A nanobody against the energy transducer TonB

The target is TonB from an unclassified Methylocystis, possibly a single domain of it: MSESKYLSLLYAEIAKHTPEENAAGPGEVTASFIVGASGKIEKVTIDKTTSPAHAEVVKKILATVVAPPPPGGAMDVGQTFKFR

The starting nanobody is: QVQLQESGGGLEQPGGSLRLSCATSGVSFIILKIGWYRQAPGKQRELVATFPIDGTPKYADFVEGRFTISRDNAKNTVYLQMNGLRPEDTAVYYCHAVAVDPSTGDIEYYWGQGTQVTVSS

Co-folded model of the target and the binder:
């Protein structure tokens, strides 16, 4: 499958893991991570965050995600999360 | 950006019914998931029902088959049919969406303003 098709599946999987807790309000987080060959999220780095609370929400989301195996093995992903 | 507008809340008696609506508007964004959360006074916001765009609706255990989430794609609206209402269902009900901005790839999280549901004891 193409990388763009895979990212669509990854986005859908991330969307399923919305935390039940209220977020820390409006904000933004940019994270870098590796989707391992198994589909598990690894090596999460917070590159930018409005607050530690926003960063913790994103970390919780990514810790629970298991996606389909990425094409070509492990994949580096940079992702911005915006809380409106 | 996505805008969410809830409606349909109100006062009901135990055993009664309400239908909540959440209209989405103003966007070329891709909605990945939309659903309902609720928050009673003094409690944390909790999941009621979610509808992933390409999946099957999911419900919290406390729903016990009383609520049904549905969507009308032509109207960009999601509904929560609430039957068998109980006093413990009293809460503000919030529409929640997860969307992707197709121009940037950003994932965005949205909350509505909420609609009050009150079930008399």
């Amino acid at each position: 499958m193409s990388e763009s098709k895979y990212l669509s599946l990854l986005y859908a999987e991330i969307a399923k893991h919305t935390p039940e807790e209220n977020a820390a309000g409006p904000g933004e987080v940019t994270a870098s991570f590796i989707v391992g060959a198994s589909g598990k999220i690894e090596k999460v780095t917070i590159d930018k965050t409005t607050s530690p609370a926003h960063a913790e929400v994103v970390k919780k989301i990514l810790a629970t995600v298991v996606a389909p195996p990425p094409p070509g093995g492990a994949m580096d992903v940079g992702q911005t999360f915006k809380f409106r | 950006q996505v805008q969410l507008q809830e409606s349909g809340g109100g006062l009901e008696q135990p055993g009664g019914s309400l239908r909540l609506s959440c209209a989405t508007s103003g966007v070329s964004f891709i909605i990945l998931k939309i659903g309902w959360y609720r928050q009673a006074p003094g409690k944390q916001r909790e999941l009621v029902a979610t509808f992933p765009i390409d999946g099957t609706p999911k419900y919290a255990d406390f729903v016990e088959g009383r609520f049904t989430i549905s969507r009308d794609n032509a109207k960009n609206t999601v509904y929560l049919q609430m039957n068998g209402l109980r006093p413990e269902d009293t809460a503000v009900y919030y529409c929640h969406a997860v969307a992707v901005d197709p121009s940037t790839g950003d994932i965005e999280y949205y909350w509505g303003q909420g609609t009050q549901v009150t079930v008399s004891s």

We number each chain sequentially, without an antibody scheme. The site has two parts, a strand and a helix. In the binder's CDR3, Ile107 and Tyr109 form backbone hydrogen bonds along the target's strand at Thr80, Lys82 and the adjoining Arg84, while binder Asp106 and Glu108 form salt bridges with that lysine and arginine. The target's helix presents Tyr11, Ile14, Ala15 and Lys16 to CDR1 and CDR3.

Every structure and binding effect we discuss is predicted by computation, not measured. Each candidate is built from, and compared with, the best design so far, which we call the template.

1. We begin with L32V, G105Y, D106S and I107Y together, and the candidate comes out far behind in the prediction. In the template, binder Leu32 rests on the helix, Gly105 hydrogen-bonds to target Gln79, Asp106 pairs with target Lys82, and Ile107 lies between helix and strand. The candidate has no reliable bound arrangement, and we cannot single out one mutation as the cause.

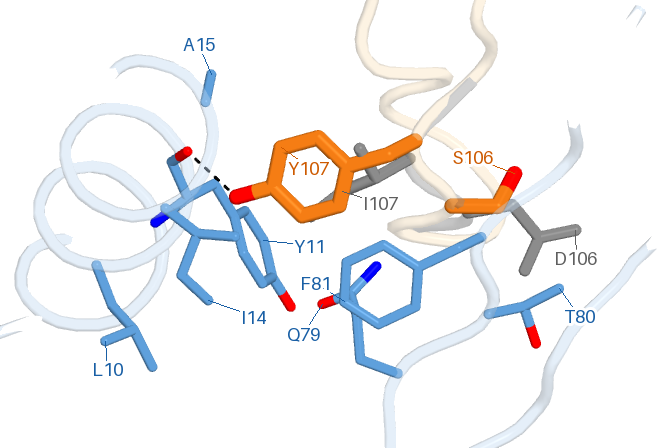
I107Y and D106S near target Tyr11, Ile14 and Thr80, with old side chains gray, new ones orange and target residues blue. Only one of the repeated predictions is pictured each time, with dashes for its possible hydrogen bonds; the description keeps to bonds found in a majority of the models.

2. I107W alone is predicted to be strongly deleterious. The binder's isoleucine touches target Tyr11, Ile14, Gln79 and Phe81, whereas with tryptophan the nanobody cannot be placed with confidence. This largely hydrophobic spot probably demands a particular shape, which a broad, rigid ring does not supply.

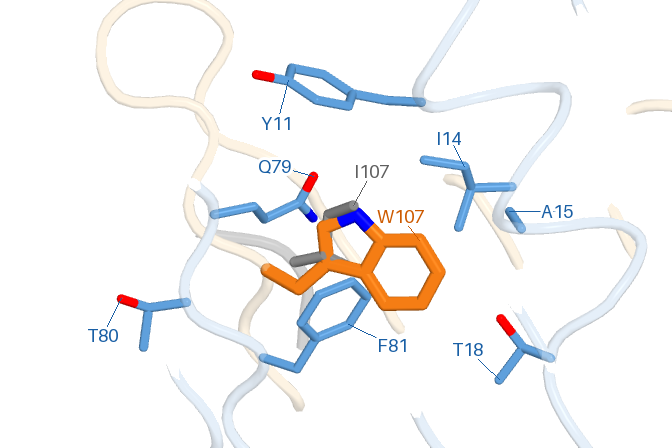
I107W among target Tyr11, Ile14, Gln79 and Phe81.

3. With V100L, in CDR3, the nanobody is predicted to bind more tightly. Both side chains lean on target Tyr11, but the longer leucine plausibly covers the ring better. Elsewhere, binder Pro52 gains contact with target Lys16, and binder Asp54 forms a salt bridge to it, which may also contribute. This candidate becomes the template.

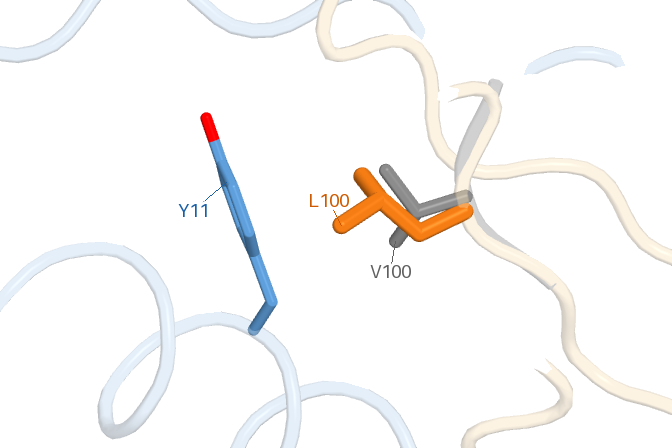
V100L beside target Tyr11.

4. Next is S28G, in CDR1, which is predicted to be neutral. Neither serine nor glycine makes lasting contact with the target, so removing the hydroxyl seems to cost the interface nothing. The template keeps serine.

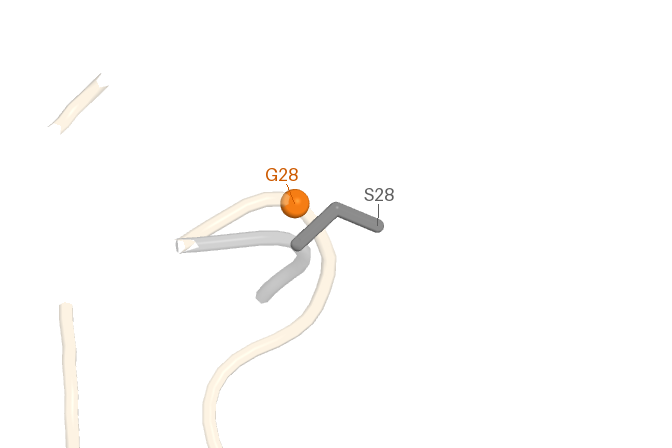
S28G, with no target residue close enough to draw.

5. V98L, in CDR3, is predicted to destabilize the complex greatly. Binder Val98 sits against target Ala15, and the leucine version finds no convincing docking position. Alanine lets a neighbor come very near the helix backbone, so there may be no room for an extra carbon.

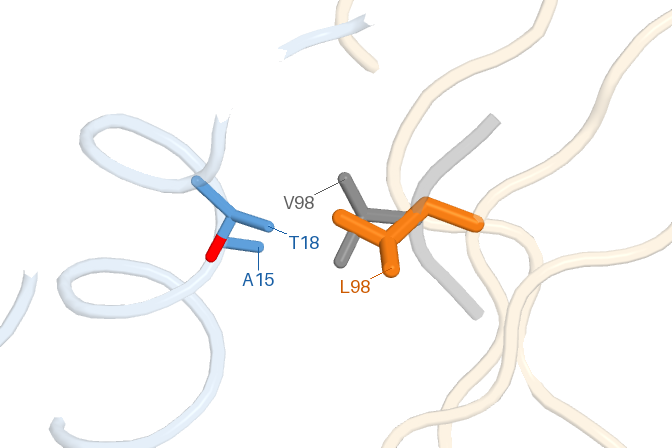
V98L near target Ala15 and Thr18.

6. The candidate carrying I107V is predicted to bind far more weakly. Valine keeps isoleucine's branching and is just one carbon shorter, yet the binder's fit against target Ile14 and Phe81 gives way to an uncertain placement. We can infer that hydrophobic character is not enough, and that the side chain must also fill the space.

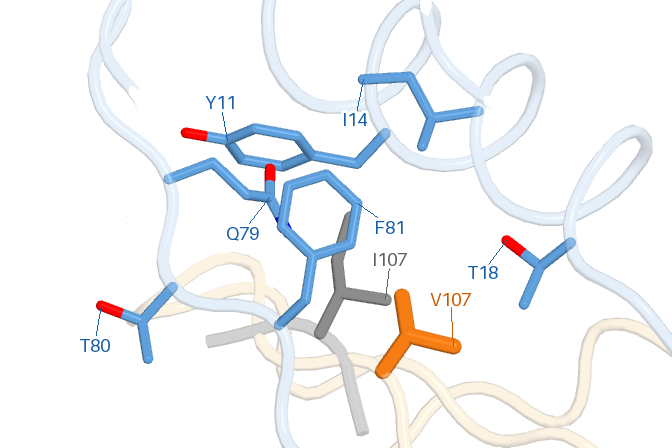
I107V among target Tyr11, Ile14 and Phe81.

7. Now take L100A, which comes out far behind in the prediction. Leucine lies against target Tyr11, while alanine makes no consistent contact with the target. Leucine, valine and alanine therefore rank in order of size, suggesting that this binder position rewards reaching the aromatic ring. Leu100 stays.

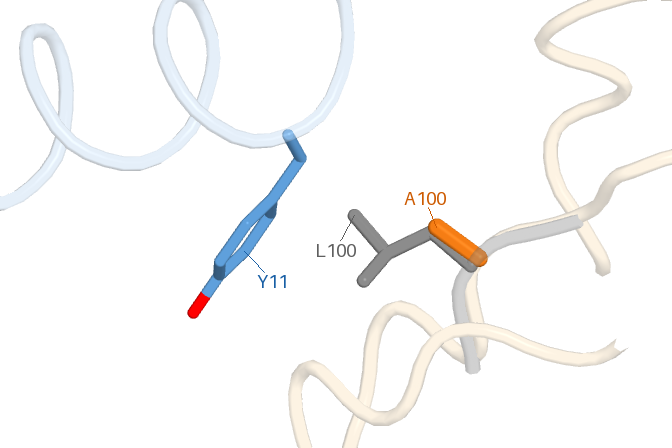
L100A beside target Tyr11.

8. I107Y, this time by itself, is predicted to be strongly deleterious. Where isoleucine spans the target's helix and strand, tyrosine leaves no trustworthy complex, presumably because its ring and hydroxyl fit poorly. This mutation could be enough to explain our first candidate, though that does not clear the other three.

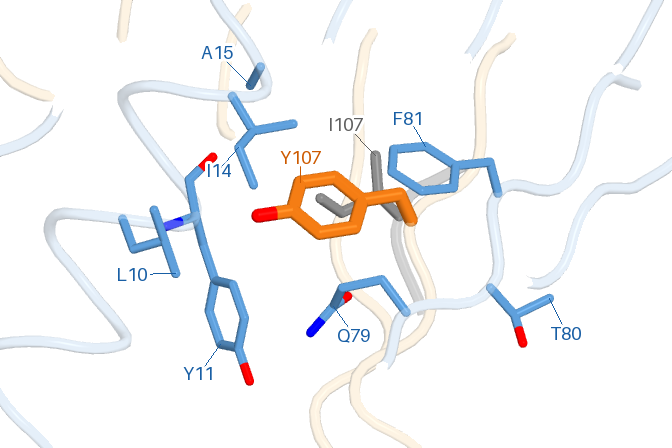
I107Y near target Leu10, Tyr11, Ile14 and Phe81.

9. For Y110Q, predicted binding is essentially unchanged. Glutamine lies against target Arg84 just as tyrosine does, so the ring appears dispensable. Among other shifts, binder Gln1 gains a hydrogen bond to that arginine, and binder Tyr109 replaces His96 against target Thr18. The template retains Tyr110.

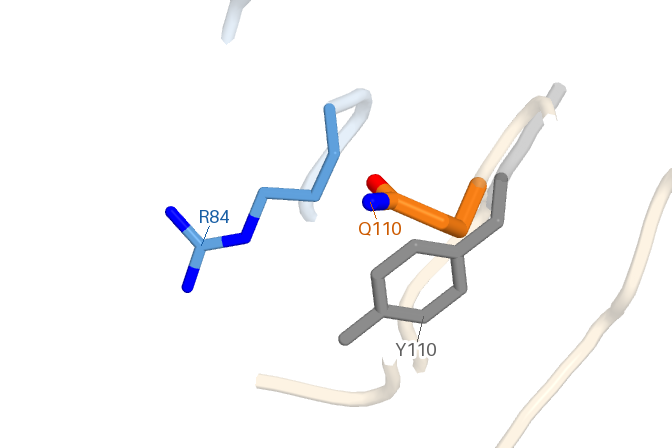
Y110Q beside target Arg84.

10. Combining L32I, V98A, L100M and I107R is predicted to destabilize the complex severely. All four original residues touch the target's helix, at Tyr11 or Ala15, and the candidate has no dependable binding mode. Putting a charge in the hydrophobic surroundings of binder position 107 is a plausible cause, but it is not tested separately.

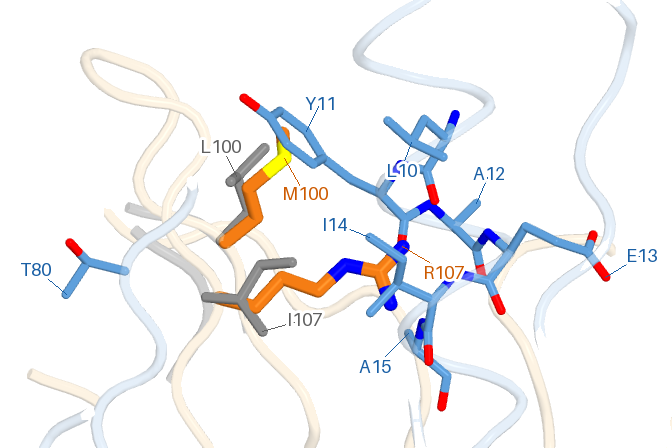
I107R and L100M, laid onto the earlier design's pose, near target Tyr11, Ile14 and Ala15.

11. Another combination, P52F, I107A, Y109W and Y110M, is predicted to bind much more weakly. In the template, binder Pro52 meets target Lys16, while the other three positions contact the target's strand region, including Phe81, Phe83 and Arg84. The new complex is too uncertain to read contacts from. Disturbed packing along the strand seems likely, although we cannot divide the blame.

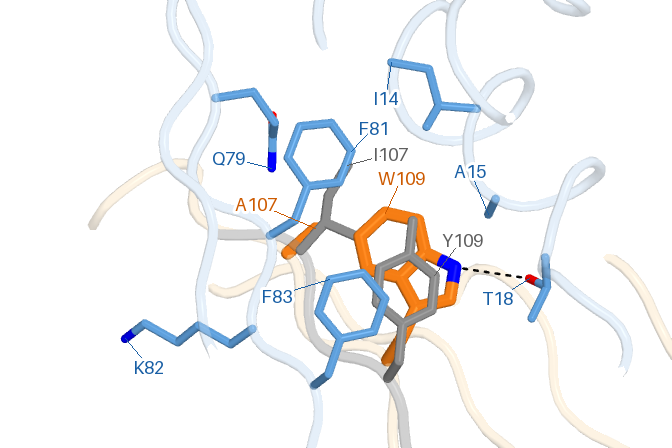
Y109W and I107A near target Ile14, Phe81 and Phe83.

12. K33E reverses a charge in CDR1 and is predicted to be beneficial. The binder's lysine touches target Ala15 and Lys16 and hydrogen-bonds to their backbone and to target Thr18. Glutamate keeps only the Ala15 contact, so the contacts do not explain the gain. Perhaps a negative charge is more comfortable near target Lys16, although no salt bridge between them appears. We carry K33E forward.

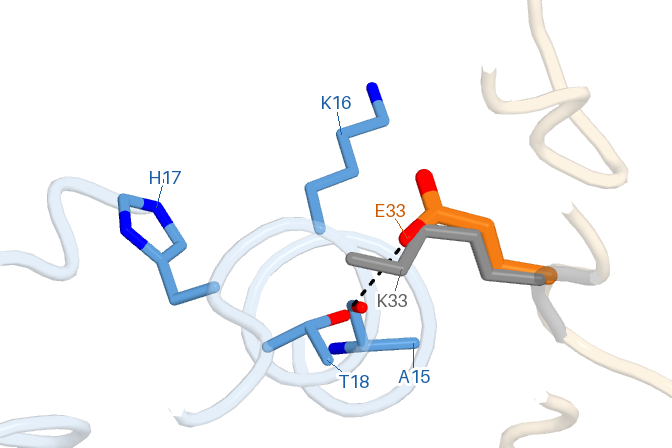
K33E near target Ala15, Lys16, His17 and Thr18.

13. S28G returns on the new template and comes out level in the prediction. Once again, neither residue holds a contact with the target, and the mutation is left behind.

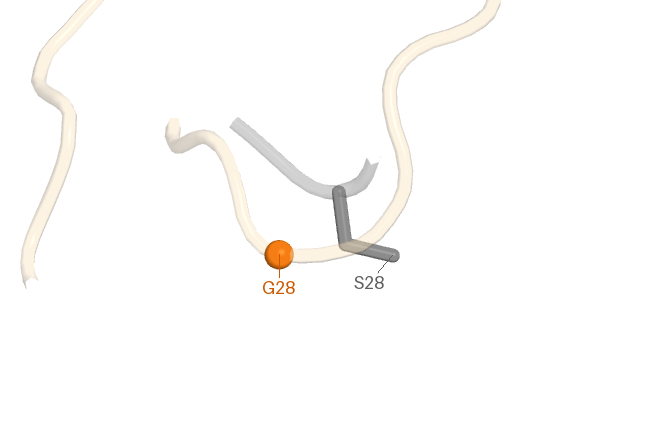
S28G, with no target residue within drawing distance.

14. A99V is predicted to be neutral. Its binder neighbors, Val98 and Leu100, both touch the helix, but neither alanine nor valine here engages the target steadily. The side chain probably points away from the interface. The template is unchanged.

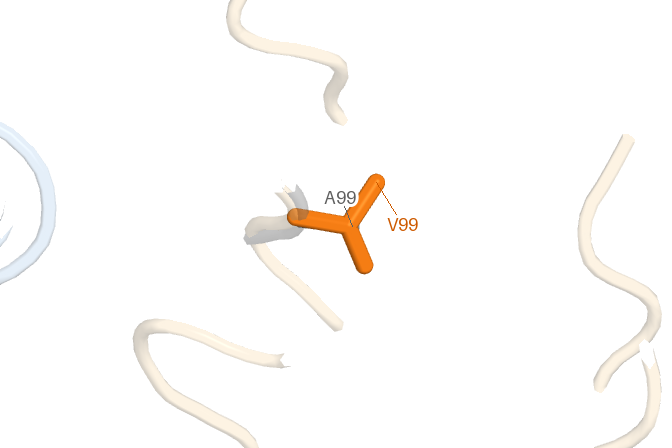
A99V, with no target residue near enough to show.

15. Together, T56S, P57T, A99V and G105R come out ahead in the prediction. Binder Arg105 keeps the backbone hydrogen bond to target Gln79 and adds packing against target Tyr11, as arginine often does with aromatic rings. In CDR2, Ser56 hydrogen-bonds to target Lys16, where threonine had no regular contact. Binder positions 57 and 99 remain unengaged. In the framework, Leu47 gains a backbone hydrogen bond to target Glu20, and Gln1 loses contact with target Arg84. Arg105 and Ser56 are plausible contributors, but neither is isolated. All four mutations enter the template.

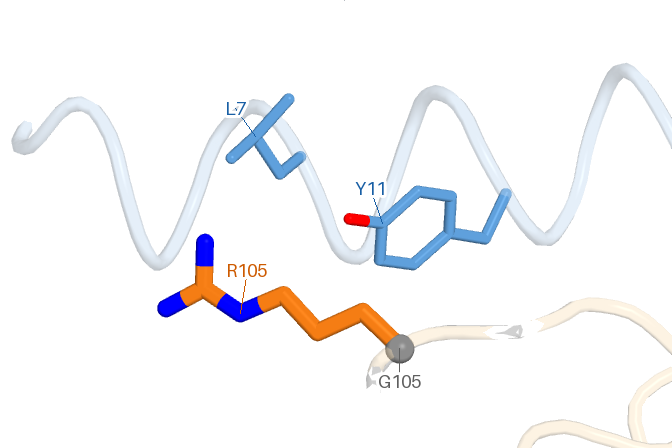
G105R near target Leu7 and Tyr11.

16. The set V98P, I107V, Y109F and Y110A is predicted to be strongly deleterious. The original binder residues cover target Ala15, Ile14, Phe81, Phe83 and Arg84, and their replacements yield no credible bound structure. I107V alone did badly on an earlier template and may suffice here, while proline could also distort CDR3. We keep the template.

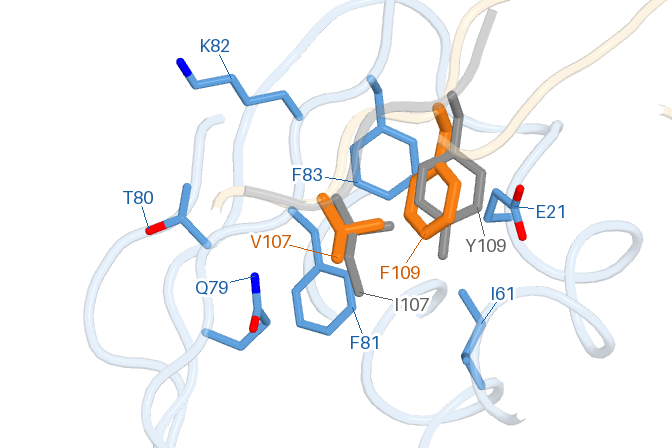
Y109F and I107V near target Gln79, Phe81 and Phe83.

The best design is therefore candidate 15, which comes out far ahead of the start in the prediction. It carries K33E, T56S, P57T, A99V, V100L and G105R, and its interface is modelled with confidence.

Its sequence is: QVQLQESGGGLEQPGGSLRLSCATSGVSFIILEIGWYRQAPGKQRELVATFPIDGSTKYADFVEGRFTISRDNAKNTVYLQMNGLRPEDTAVYYCHAVVLDPSTRDIEYYWGQGTQVTVSS

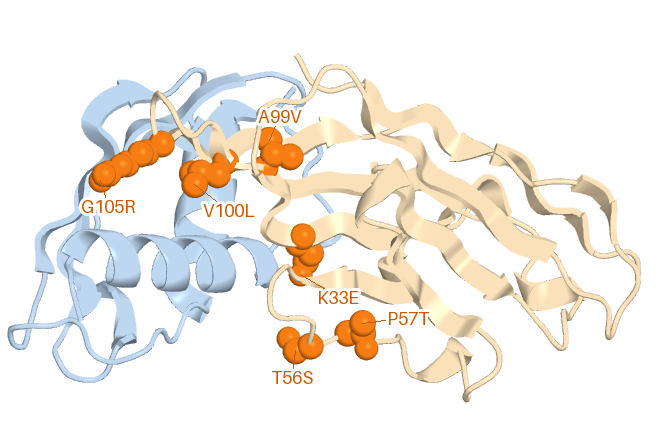
The whole final complex, with the target pale blue, the binder pale orange and side chains that differ from the start as orange spheres.

So what does this target want? The predictions favor a CDR3 that pairs with the target's strand through the backbone of binder positions 107 and 109. Isoleucine is preferred at 107, against target Ile14 and Phe81. The best design also keeps binder Tyr109 over target Phe81 and Phe83, and acidic residues at 106 and 108 opposite target Lys82 and Arg84, though none of these three is tested alone.

On the helix, the predictions favor a compact valine at binder position 98 against target Ala15, and a longer leucine at 100 against target Tyr11, possibly helped by binder Arg105. Around target Lys16, they lean toward acidic and small polar residues, here the binder's Glu33, Asp54 and Ser56.

Binder positions 28, 99 and 110 tolerate the single mutations tried. What the predictions argue against is lysine at 33, lengthening Val98, shortening Leu100, and exchanging Ile107 for either a smaller side chain or a large aromatic one.